# A Minibinder on the Alanine–Methionine Helix of a MarR-Family Regulator

A methionine with small alanines close by gives this site its character: a flexible, greasy side chain on a helix that otherwise offers little bulk to grip. The target is a MarR family winged helix-turn-helix transcriptional regulator from Arthrobacter, a member of a family of DNA-binding proteins. The binder is a 64-residue minibinder of three helices. Structures and effects on binding alike are computed, the latter from an interface score, and none has been measured in an experiment.

Target sequence: MTETSGPADLPAGDATPPSGTEPDKDTAIEDLEQELSVLWRRARASSHRIAREVHPEMEPSAYGLMVLLHQQGPMRLTDLAAAVGVGKPSLSRQVAMLQALGLVEKHADPEDGRAQPINLTKVGAARLEGTATARKEHFRRTWTGWEAEELHTLVRLLHKLNASVRRAGDQPDDEPPGPDGSDGS

Starting binder sequence: QSFYSERLPRAFLRYLIFEKGIRSQEEVLENFRKIVEENPDISPEDAKAFANFIRENFEEELRQ

In silico complex, binder last:
Amino acid sequence: MTETSGPADLPAGDATPPSGTEPDKDTAIEDLEQELSVLWRRARASSHRIAREVHPEMEPSAYGLMVLLHQQGPMRLTDLAAAVGVGKPSLSRQVAMLQALGLVEKHADPEDGRAQPINLTKVGAARLEGTATARKEHFRRTWTGWEAEELHTLVRLLHKLNASVRRAGDQPDDEPPGPDGSDGS
Amino acid sequence: QSFYSERLPRAFLRYLIFEKGIRSQEEVLENFRKIVEENPDISPEDAKAFANFIRENFEEELRQ
């Protein structure tokens, strides 16, 4: 059914109607930017608090490493760095801190003695699981005053937003110039 | 800035004393050698600073 063109097939030669623009959409975008800014600031502050609930010396990025190890099982430092998308020196310091806190450990790989997969200790797993339980309970309380319909709508809209951000991130505007230097004129 | 000379060794010392129940400075230093072996990014200078922190602060941390 390609006969009916999508929204991108606007009438040819039609100037944008003077009253076709909705001022409410531009205002809504500005309001959304403000609300997202507040949300991100609170999430950043919450990330520090959540990490400290696992351990007082823990940084938020180290908490994320524990979650990944819990989900994926043992990982080598290089594989962990690739999965998180951070530089190896920063990751190595976070792993050393987690090790010093008794939350992760390294094992000798029987096939390669220099490859030392990193895994959660029993203490690390228990602390992560305890924090996750408390976090789920706190999260549920946030929504106490919300109707189920409102939550379903929010989930749908957040899903749509996440898809929109992913498509925008796929644009090549931050890609380096081609190796042959030819312009695409 | 003081990661290997203060933050890491303090976290390590507190873990061993309060969660592992270690009461001997020598035993803490034995466990420290394992950390150095498993973390090649720790330079000899940083390893020395790490160990010095343990020696200088063990008794104070034990009393907490």
């Amino acid at each position: 059914m390609t006969e009916t063109s999508g929204p991108a097939d606007l009438p040819a030669g039609d100037a944008t109607p003077p009253s076709g623009t909705e001022p409410d959409k531009d205002t809504a975008i500005e309001d959304l930017e403000q609300e997202l800014s507040v949300l991100w600031r609170r999430a950043r502050a919450s990330s520090h608090r959540i990490a400290r609930e696992v351990h007082p010396e823990m940084e938020p990025s180290a908490y994320g490493l524990m979650v990944l190890l819990h989900q994926q099982g043992p990982m080598r430092l290089t594989d962990l760095a690739a999965a998180v998308g951070v530089g190896k020196p920063s990751l190595s310091r976070q792993v050393a801190m987690l090790q010093a806190l008794g939350l992760v450990e390294k094992h000798a790989d029987p096939e390669d003695g220099r490859a030392q997969p990193i895994n959660l200790t029993k203490v690390g797993a228990a602390r992560l699981e305890g924090t996750a339980t408390a976090r789920k309970e706190h999260f549920r309380r946030t929504w106490t005053g919300w109707e189920a319909e409102e939550l379903h709508t929010l989930v749908r809209l957040l899903h749509k937003l996440n898809a929109s951000v992913r498509r925008a991130g796929d644009q090549p505007d931050d890609e380096p110039p081609g190796p042959d230097g030819s312009d695409g004129s | 800035q003081s990661f290997y000379s203060e933050r890491l060794p303090r976290a390590f010392l507190r873990y061993l004393i309060f969660e592992k129940g270690i009461r001997s400075q020598e035993e803490v230093l034995e466990n420290f050698r394992k950390i150095v072996e498993e973390n090649p990014d720790i330079s000899p200078e940083d390893a020395k600073a790490f160990a010095n922190f343990i020696r200088e602060n063990f008794e104070e941390e034990l009393r907490q």

The methionine is target Met97. Around it lie target Ala96, Ala100 and Leu101, which face binder Phe3, Leu8, Ala11, Phe12 and Tyr15. Charged and polar contacts surround this patch. Binder Arg7 and Glu19 form salt bridges with target Glu59 and Arg127, while binder Glu38, Asn39 and Asp41 hydrogen-bond with target Gln99, Lys106 and Ser92. Binder Ile35 packs against Gln99.

## The first loop and the face of helix 1

Ser2Gly + Phe18Lys changes one residue in the binder's first loop and one on helix 1. Neither old side chain has a steady contact with the target. The variant is predicted to destabilize the complex severely, and the model no longer places the binder with any certainty. The old contacts do not explain so large a loss. The working design stays as it was.

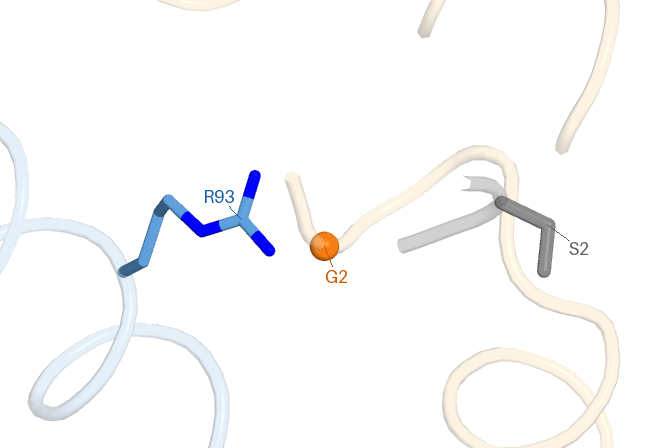
Ser2Gly, laid onto the earlier design's pose, with the old side chain in gray, the new one in orange and target Arg93 in blue. In every panel, a dashed line is a polar contact in that particular model; a bond that most other predictions lack is treated as absent in the text.

Tyr4Ile + Ile35Met touches the same loop and helix 2. Tyr4 only grazes target Arg93, whereas Ile35 packs against target Gln99. This variant comes out far behind in the prediction and is not kept. Its binding position is uncertain, so no new contacts can be read. Both replacements are still hydrophobic, so polarity offers no ready explanation, and the two effects cannot be separated.

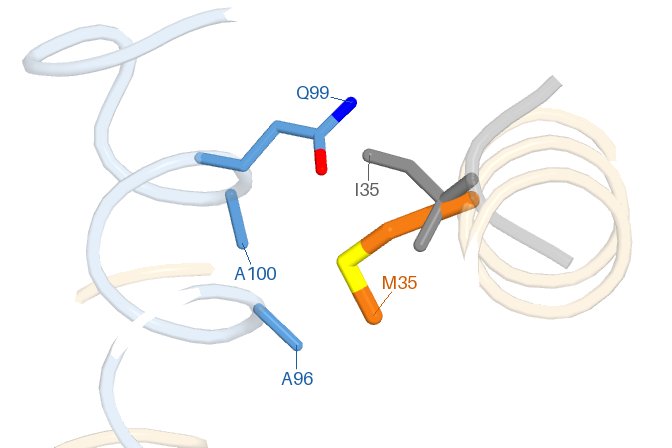
Ile35Met on helix 2, with target Ala96, Gln99 and Ala100.

Phe12His + Gln25Pro pairs a helix 1 residue that packs on target Ala100 with a helix 2 residue that touches nothing. The change is predicted to be beneficial, and it becomes the working design. His12 still packs on Ala100, and its side chain now also hydrogen-bonds to that residue's backbone. A ring that is both flat and polar plausibly suits this spot, though the share owed to Pro25, which remains free of the target, is unknown.

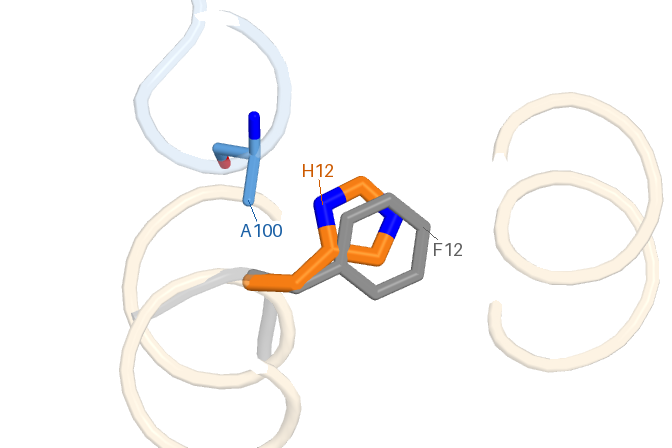
Phe12His on helix 1, beside target Ala100.

## Helix 1 and its charged rim

Lys20Arg + Val28Ala + Glu37Arg alters three positions on helices 1 and 2, all without steady target contact. The variant is predicted to stabilize the complex and is carried forward. The new residues do not reach the target either. Elsewhere, binder Arg7 exchanges its salt bridge with Glu59 for contact with target Glu57, and Phe3 shifts from Arg93 onto Ala96. Leu8 loses Ala96, while the backbone of Gln1 gains a hydrogen bond to Arg93. These shifts do not show which change helps.

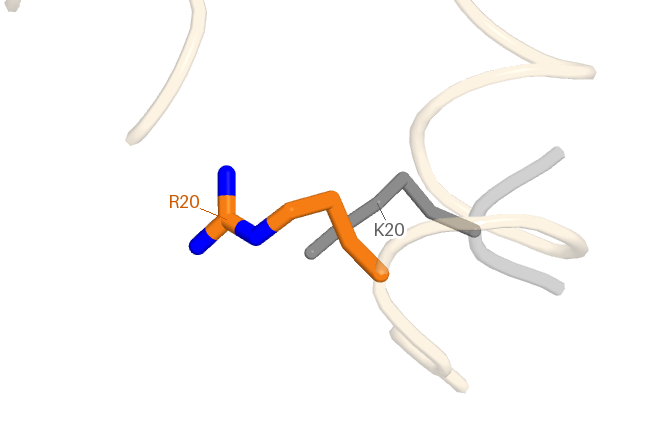
Lys20Arg on helix 1, where no target residue is close enough to be drawn.

Phe18Lys + Glu60Lys places lysines on helices 1 and 3, at two positions that do not contact the target. The prediction calls the pair neutral, so the working design is retained. Both lysines stay clear of the target. Binder Ile42 and Phe50 gain packing on Ala96 and Ala100, while Gln1 loses its hydrogen bond, Phe3 its contact with Ala96 and Tyr15 its contact with Leu101. Such an exchange is consistent with little net effect.

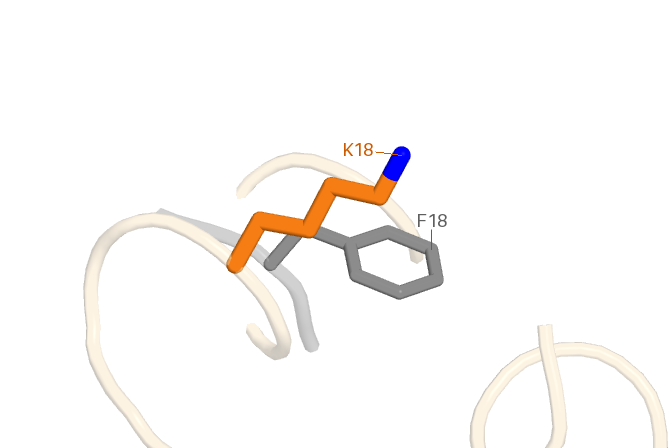
Phe18Lys on helix 1, where no target residue is close enough to be drawn.

Arg7Lys + Leu8Lys + Glu19Tyr + Ile42Lys reaches further into the interface. Arg7 packs on and salt-bridges Glu57; Leu8 packs on Met97, Ala100 and Leu101; Glu19 pairs with Arg127; Ile42 barely meets Ala96. Together the changes are predicted to be strongly deleterious, and the working design stands. No dependable placement remains. One likely contributor is Lys8, which would put a charge among hydrophobic target residues.

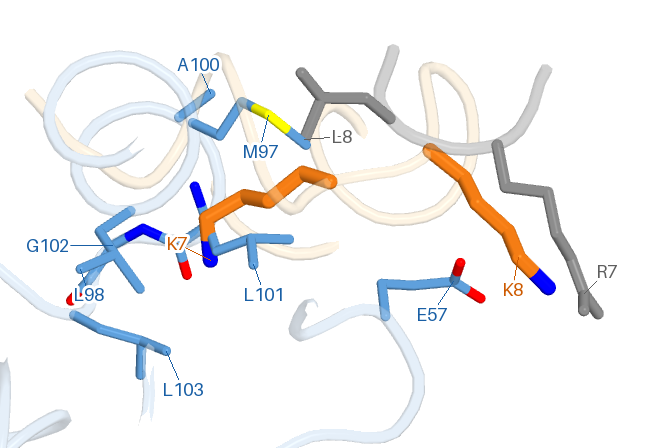
Arg7Lys and Leu8Lys, laid onto the earlier design's pose, with target Glu57, Met97, Leu98, Ala100, Leu101, Gly102 and Leu103.

Arg7Lys + Ala11Leu + Tyr15His + Lys34Glu keeps Leu8 and changes its neighbors. Ala11 packs on Glu57, Tyr15 on Leu101 and Gly102, and Lys34 lies at the margin of Lys106. The complex is predicted to be greatly destabilized, so nothing is adopted, and the new contacts are unresolved. Lys7 keeps its positive charge, so lost charge there cannot be the reason; the larger Leu11 may crowd its surroundings, but no single change is isolated.

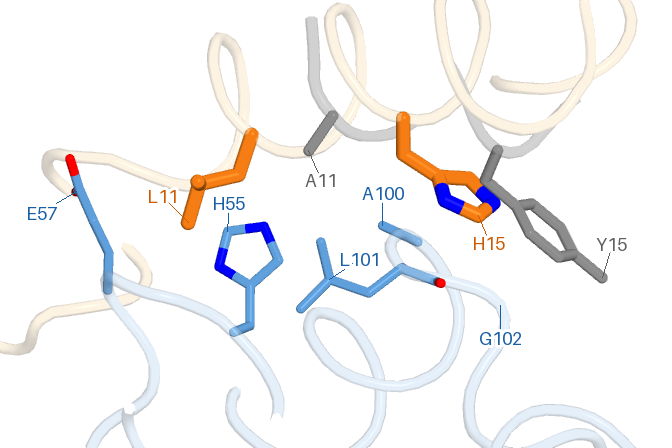
Ala11Leu and Tyr15His on helix 1, with target His55, Glu57, Ala100, Leu101 and Gly102.

Arg7Asp + Asp41Leu changes two polar contacts: Arg7 with Glu57, and Asp41, which hydrogen-bonds to target Ser92. It falls far behind in the prediction, leaving the working design untouched. The modelled position is too uncertain for a contact list. Asp7 would set a negative charge near the negative Glu57, a probable source of repulsion, while Leu41 cannot make a side-chain hydrogen bond.

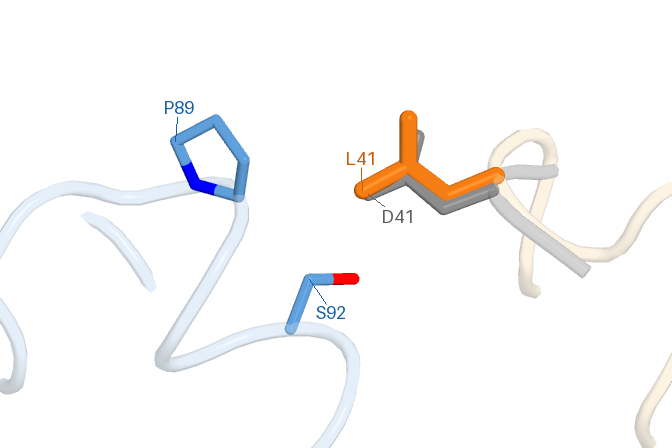
Asp41Leu, laid onto the earlier design's pose, with target Pro89 and Ser92.

## The hydrophobic center and its flanks

Phe3Asn + Leu8Gln + Tyr15Asp + Asp41Ser spans much of the binding face. Phe3 packs on Ala96, Met97 and Ala100, Leu8 on Met97, Ala100 and Leu101, and Tyr15 on Leu101 and Gly102; Asp41 bonds to Ser92. A large deleterious effect is predicted, and the earlier sequence is kept. The binder has no settled location. Replacing three hydrophobic or aromatic contacts with polar side chains probably weakens the center, although their shares are unknown.

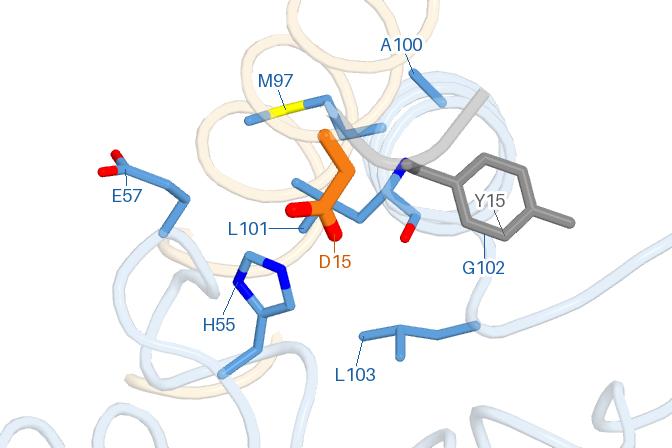
Tyr15Asp, laid onto the earlier design's pose, with target His55, Glu57, Met97, Ala100, Leu101, Gly102 and Leu103.

Leu8Phe + Glu19Leu + Ile35Leu makes all three positions hydrophobic. The old residues pack on the Met97 patch, pair with Arg127 and pack on Gln99, respectively. The variant is predicted to destabilize the complex badly and is set aside. Its contacts cannot be assigned. Leu19 has no charge with which to pair with Arg127, which may contribute, but the bulkier Phe8 and the reshaped residue 35 are equally open to suspicion.

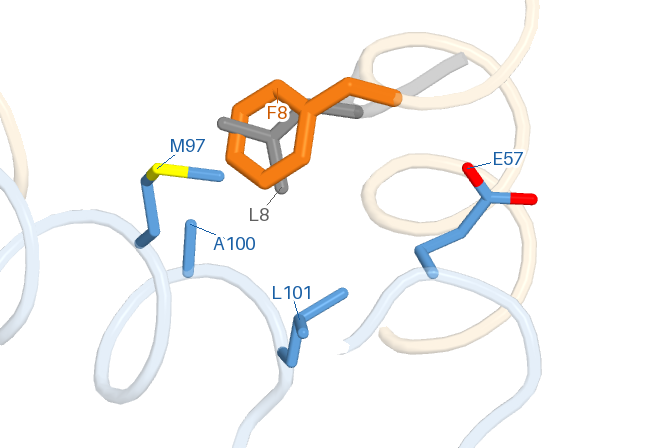
Leu8Phe on helix 1, with target Glu57, Met97, Ala100 and Leu101.

Gln1Gly + Ser2Met + Leu8Ser + Glu19Met works along the loop and helix 1. The backbone of Gln1 hydrogen-bonds to Arg93, Ser2 skims Met97, Leu8 packs on the hydrophobic patch, and Glu19 pairs with Arg127. Again the predicted loss is large, and the working design is unchanged. No firm contacts replace the old ones. Ser8 is smaller and more polar than leucine, a plausible weakness against Met97 and Leu101.

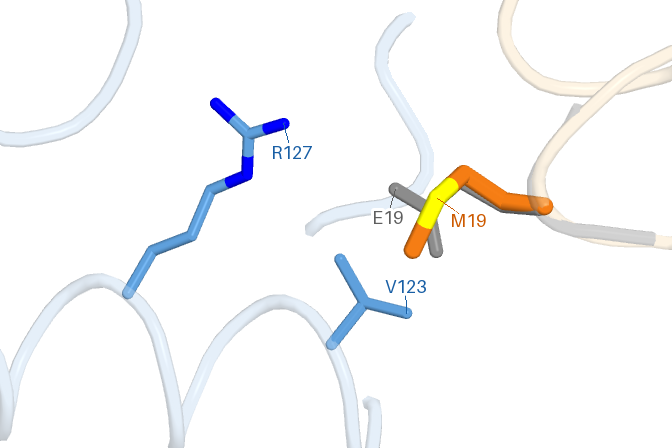
Glu19Met, laid onto the earlier design's pose, with target Val123 and Arg127.

Leu8Ile + Ala11Asp combines a change between similar hydrophobic residues with a new acid. Leu8 packs on Met97, Ala100 and Leu101; Ala11 packs on Glu57. The outcome is predicted to be severely deleterious, so neither change is kept. The model gives no reliable arrangement. Asp11 near Glu57 would bring like charges together, a likely contributor, but the effect of Ile8 is not separated from it.

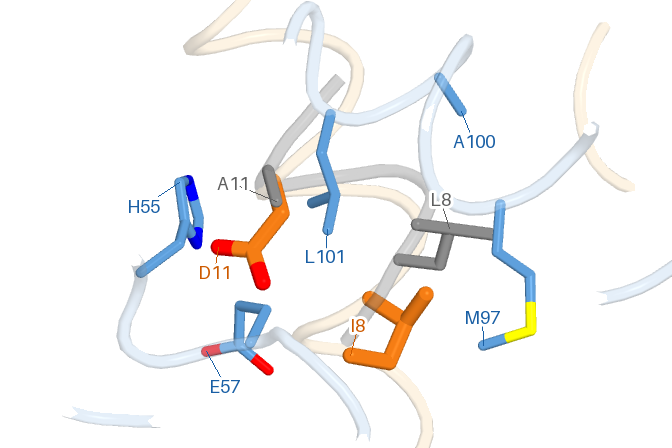
Leu8Ile and Ala11Asp, laid onto the earlier design's pose, with target His55, Glu57, Met97, Ala100 and Leu101.

## The polar edge and the outer surface

Ser2Asp + Glu38Asp + Asn39Gly moves toward target Gln99 and Lys106. Glu38 hydrogen-bonds to Gln99, and its backbone does so to Lys106, on which it also packs. Asn39 bonds to both residues and packs on Ala96; Ser2 just brushes Met97. This combination comes out far behind, and the working design persists. Its placement is unclear. Gly39 lacks a side chain to replace asparagine's hydrogen bonds, which probably matters.

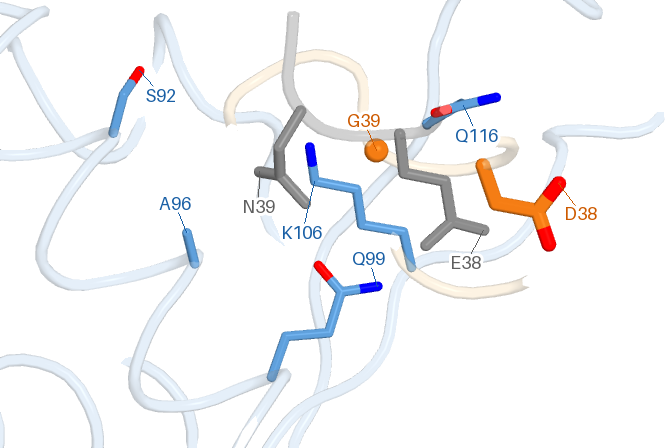
Glu38Asp and Asn39Gly, with target Ser92, Ala96, Gln99, Lys106 and Gln116.

Ser2Gly + Pro9Ala + Phe18Lys + Asn52Asp lies largely outside the contact area. Ser2 has a marginal contact with Met97, and the other three old residues have none. The prediction is beneficial, and this becomes the working design. Gly2 now lies lightly against Arg93; the other new residues remain apart from the target. The contacts do not explain the gain. Ser2Gly + Phe18Lys was predicted to be harmful in the starting design, so sequence context or the added changes may matter.

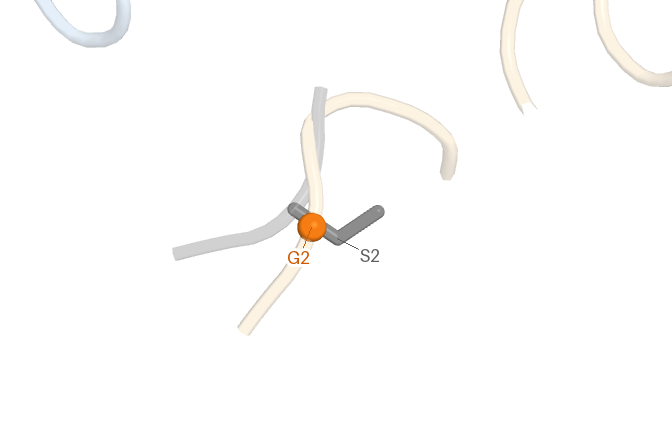
Ser2Gly in the first loop, where no target residue is close enough to be drawn.

Gly2Ser + Leu8Ala + Pro25Glu tests the center in this new background. Gly2 has its light contact with Arg93, Leu8 packs on Met97, Ala100 and Leu101, and Pro25 touches nothing. The complex is predicted to be strongly destabilized, and the variant is dropped. Here the contacts can be read: Ala8 keeps only a slight touch on Met97, while Ser2 and Glu25 have no steady contact. The smaller alanine likely leaves the patch poorly filled.

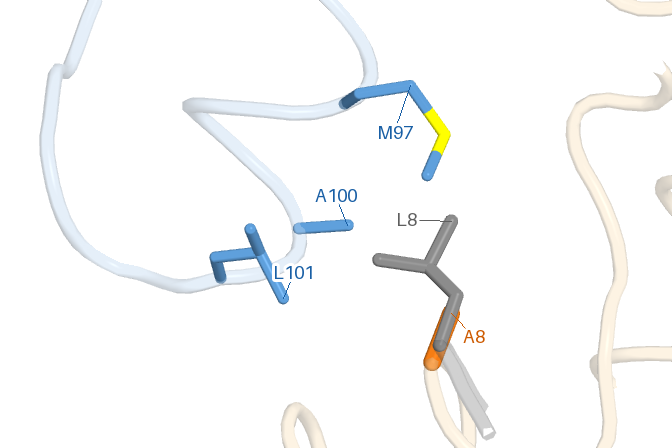
Leu8Ala on helix 1, with target Met97, Ala100 and Leu101.

Gln1Trp + Tyr15Arg + Glu38Gln + Asn39Gln joins the loop, helix 1 and the polar edge. Gln1 now only grazes Arg93, and Tyr15 packs on Gly102; Glu38 and Asn39 retain their contacts with Gln99 and Lys106. A heavy loss is predicted, so the working design holds. The new side chains have no trustworthy positions. Gln38 lacks the negative charge that can favor a place beside Lys106, one possible reason among several.

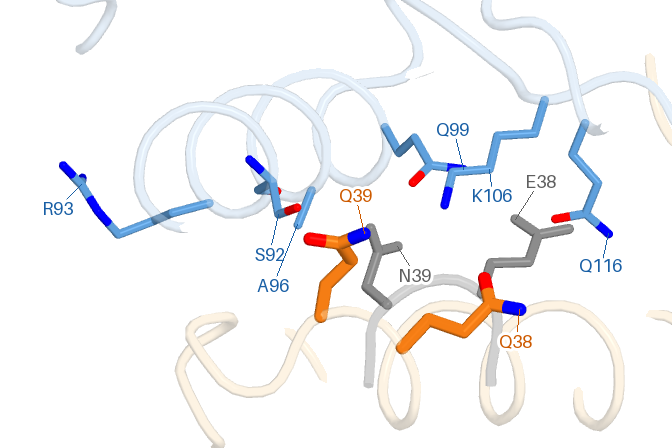
Glu38Gln and Asn39Gln, with target Ser92, Arg93, Ala96, Gln99, Lys106 and Gln116.

Phe3Leu + Arg7Ala + Glu19Asp + Glu38Asp trims four contacting side chains. Phe3 packs on Ala96, Met97 and Ala100, Arg7 pairs with Glu57, Glu19 now packs on Val123, and Glu38 serves Gln99 and Lys106. The variant is predicted to be deleterious, plainly rather than drastically, and is not adopted. Leu3 loses Ala100, as does the unchanged Leu8; Ala7 and Asp19 barely reach their old partners. Asp38 keeps its predecessor's contacts. The missing charge at residue 7 is a likely contributor.

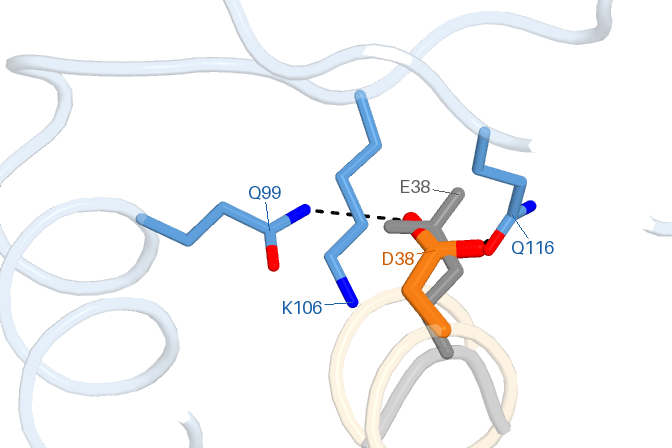
Glu38Asp on helix 2, with target Gln99, Lys106 and Gln116.

The best design overall is the one carrying Ser2Gly + Pro9Ala + Phe18Lys + Asn52Asp on top of the two earlier adopted sets. It is predicted to bind far better than the starting design.

Final binder sequence: QGFYSERLARAHLRYLIKERGIRSPEEALENFRKIVRENPDISPEDAKAFADFIRENFEEELRQ

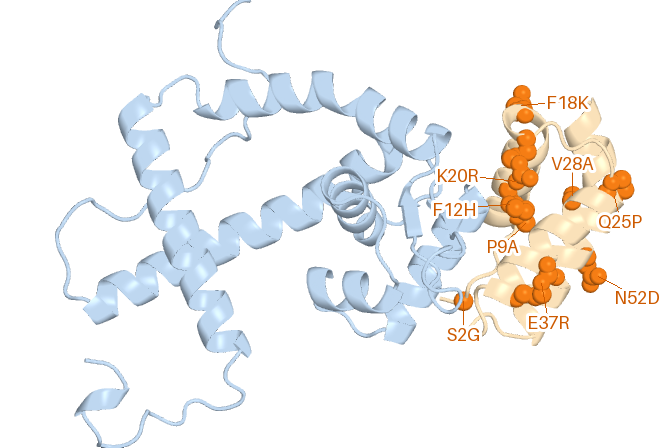
The whole final complex, with the target in pale blue, the binder in pale orange and the side chains that differ from the start as orange spheres.

## What this target wants from a binder

The predictions favor a hydrophobic center built from binder Leu8 and Phe3 against target Ala96, Met97, Ala100 and Leu101. Leucine at 8 has the strongest case: every replacement tried there accompanies a large predicted loss, and alanine visibly gives up contact. Even so, other changes were always present. An aromatic residue at 15 and a small, uncharged one at 11 also look prudent, while histidine at 12 can add a hydrogen bond to its packing on Ala100.

Around that center, the predictions favor arginine at 7 facing Glu57, and Glu38 with Asn39 facing Gln99 and Lys106. Aspartate at 38 can preserve the local contacts, so glutamate's exact length is not proven essential. Keeping Ile35 against Gln99 and Asp41 near Ser92 is sensible, though neither is tested alone. At 19, an acid is the cautious choice, but its partner shifts from Arg127 to Val123.

What to avoid is polar or shortened side chains in the center, and added negative charge near Glu57. Positions away from the target leave more freedom, yet they are not automatically harmless: their predicted effects depend on the accompanying changes, and the contacts do not reveal why.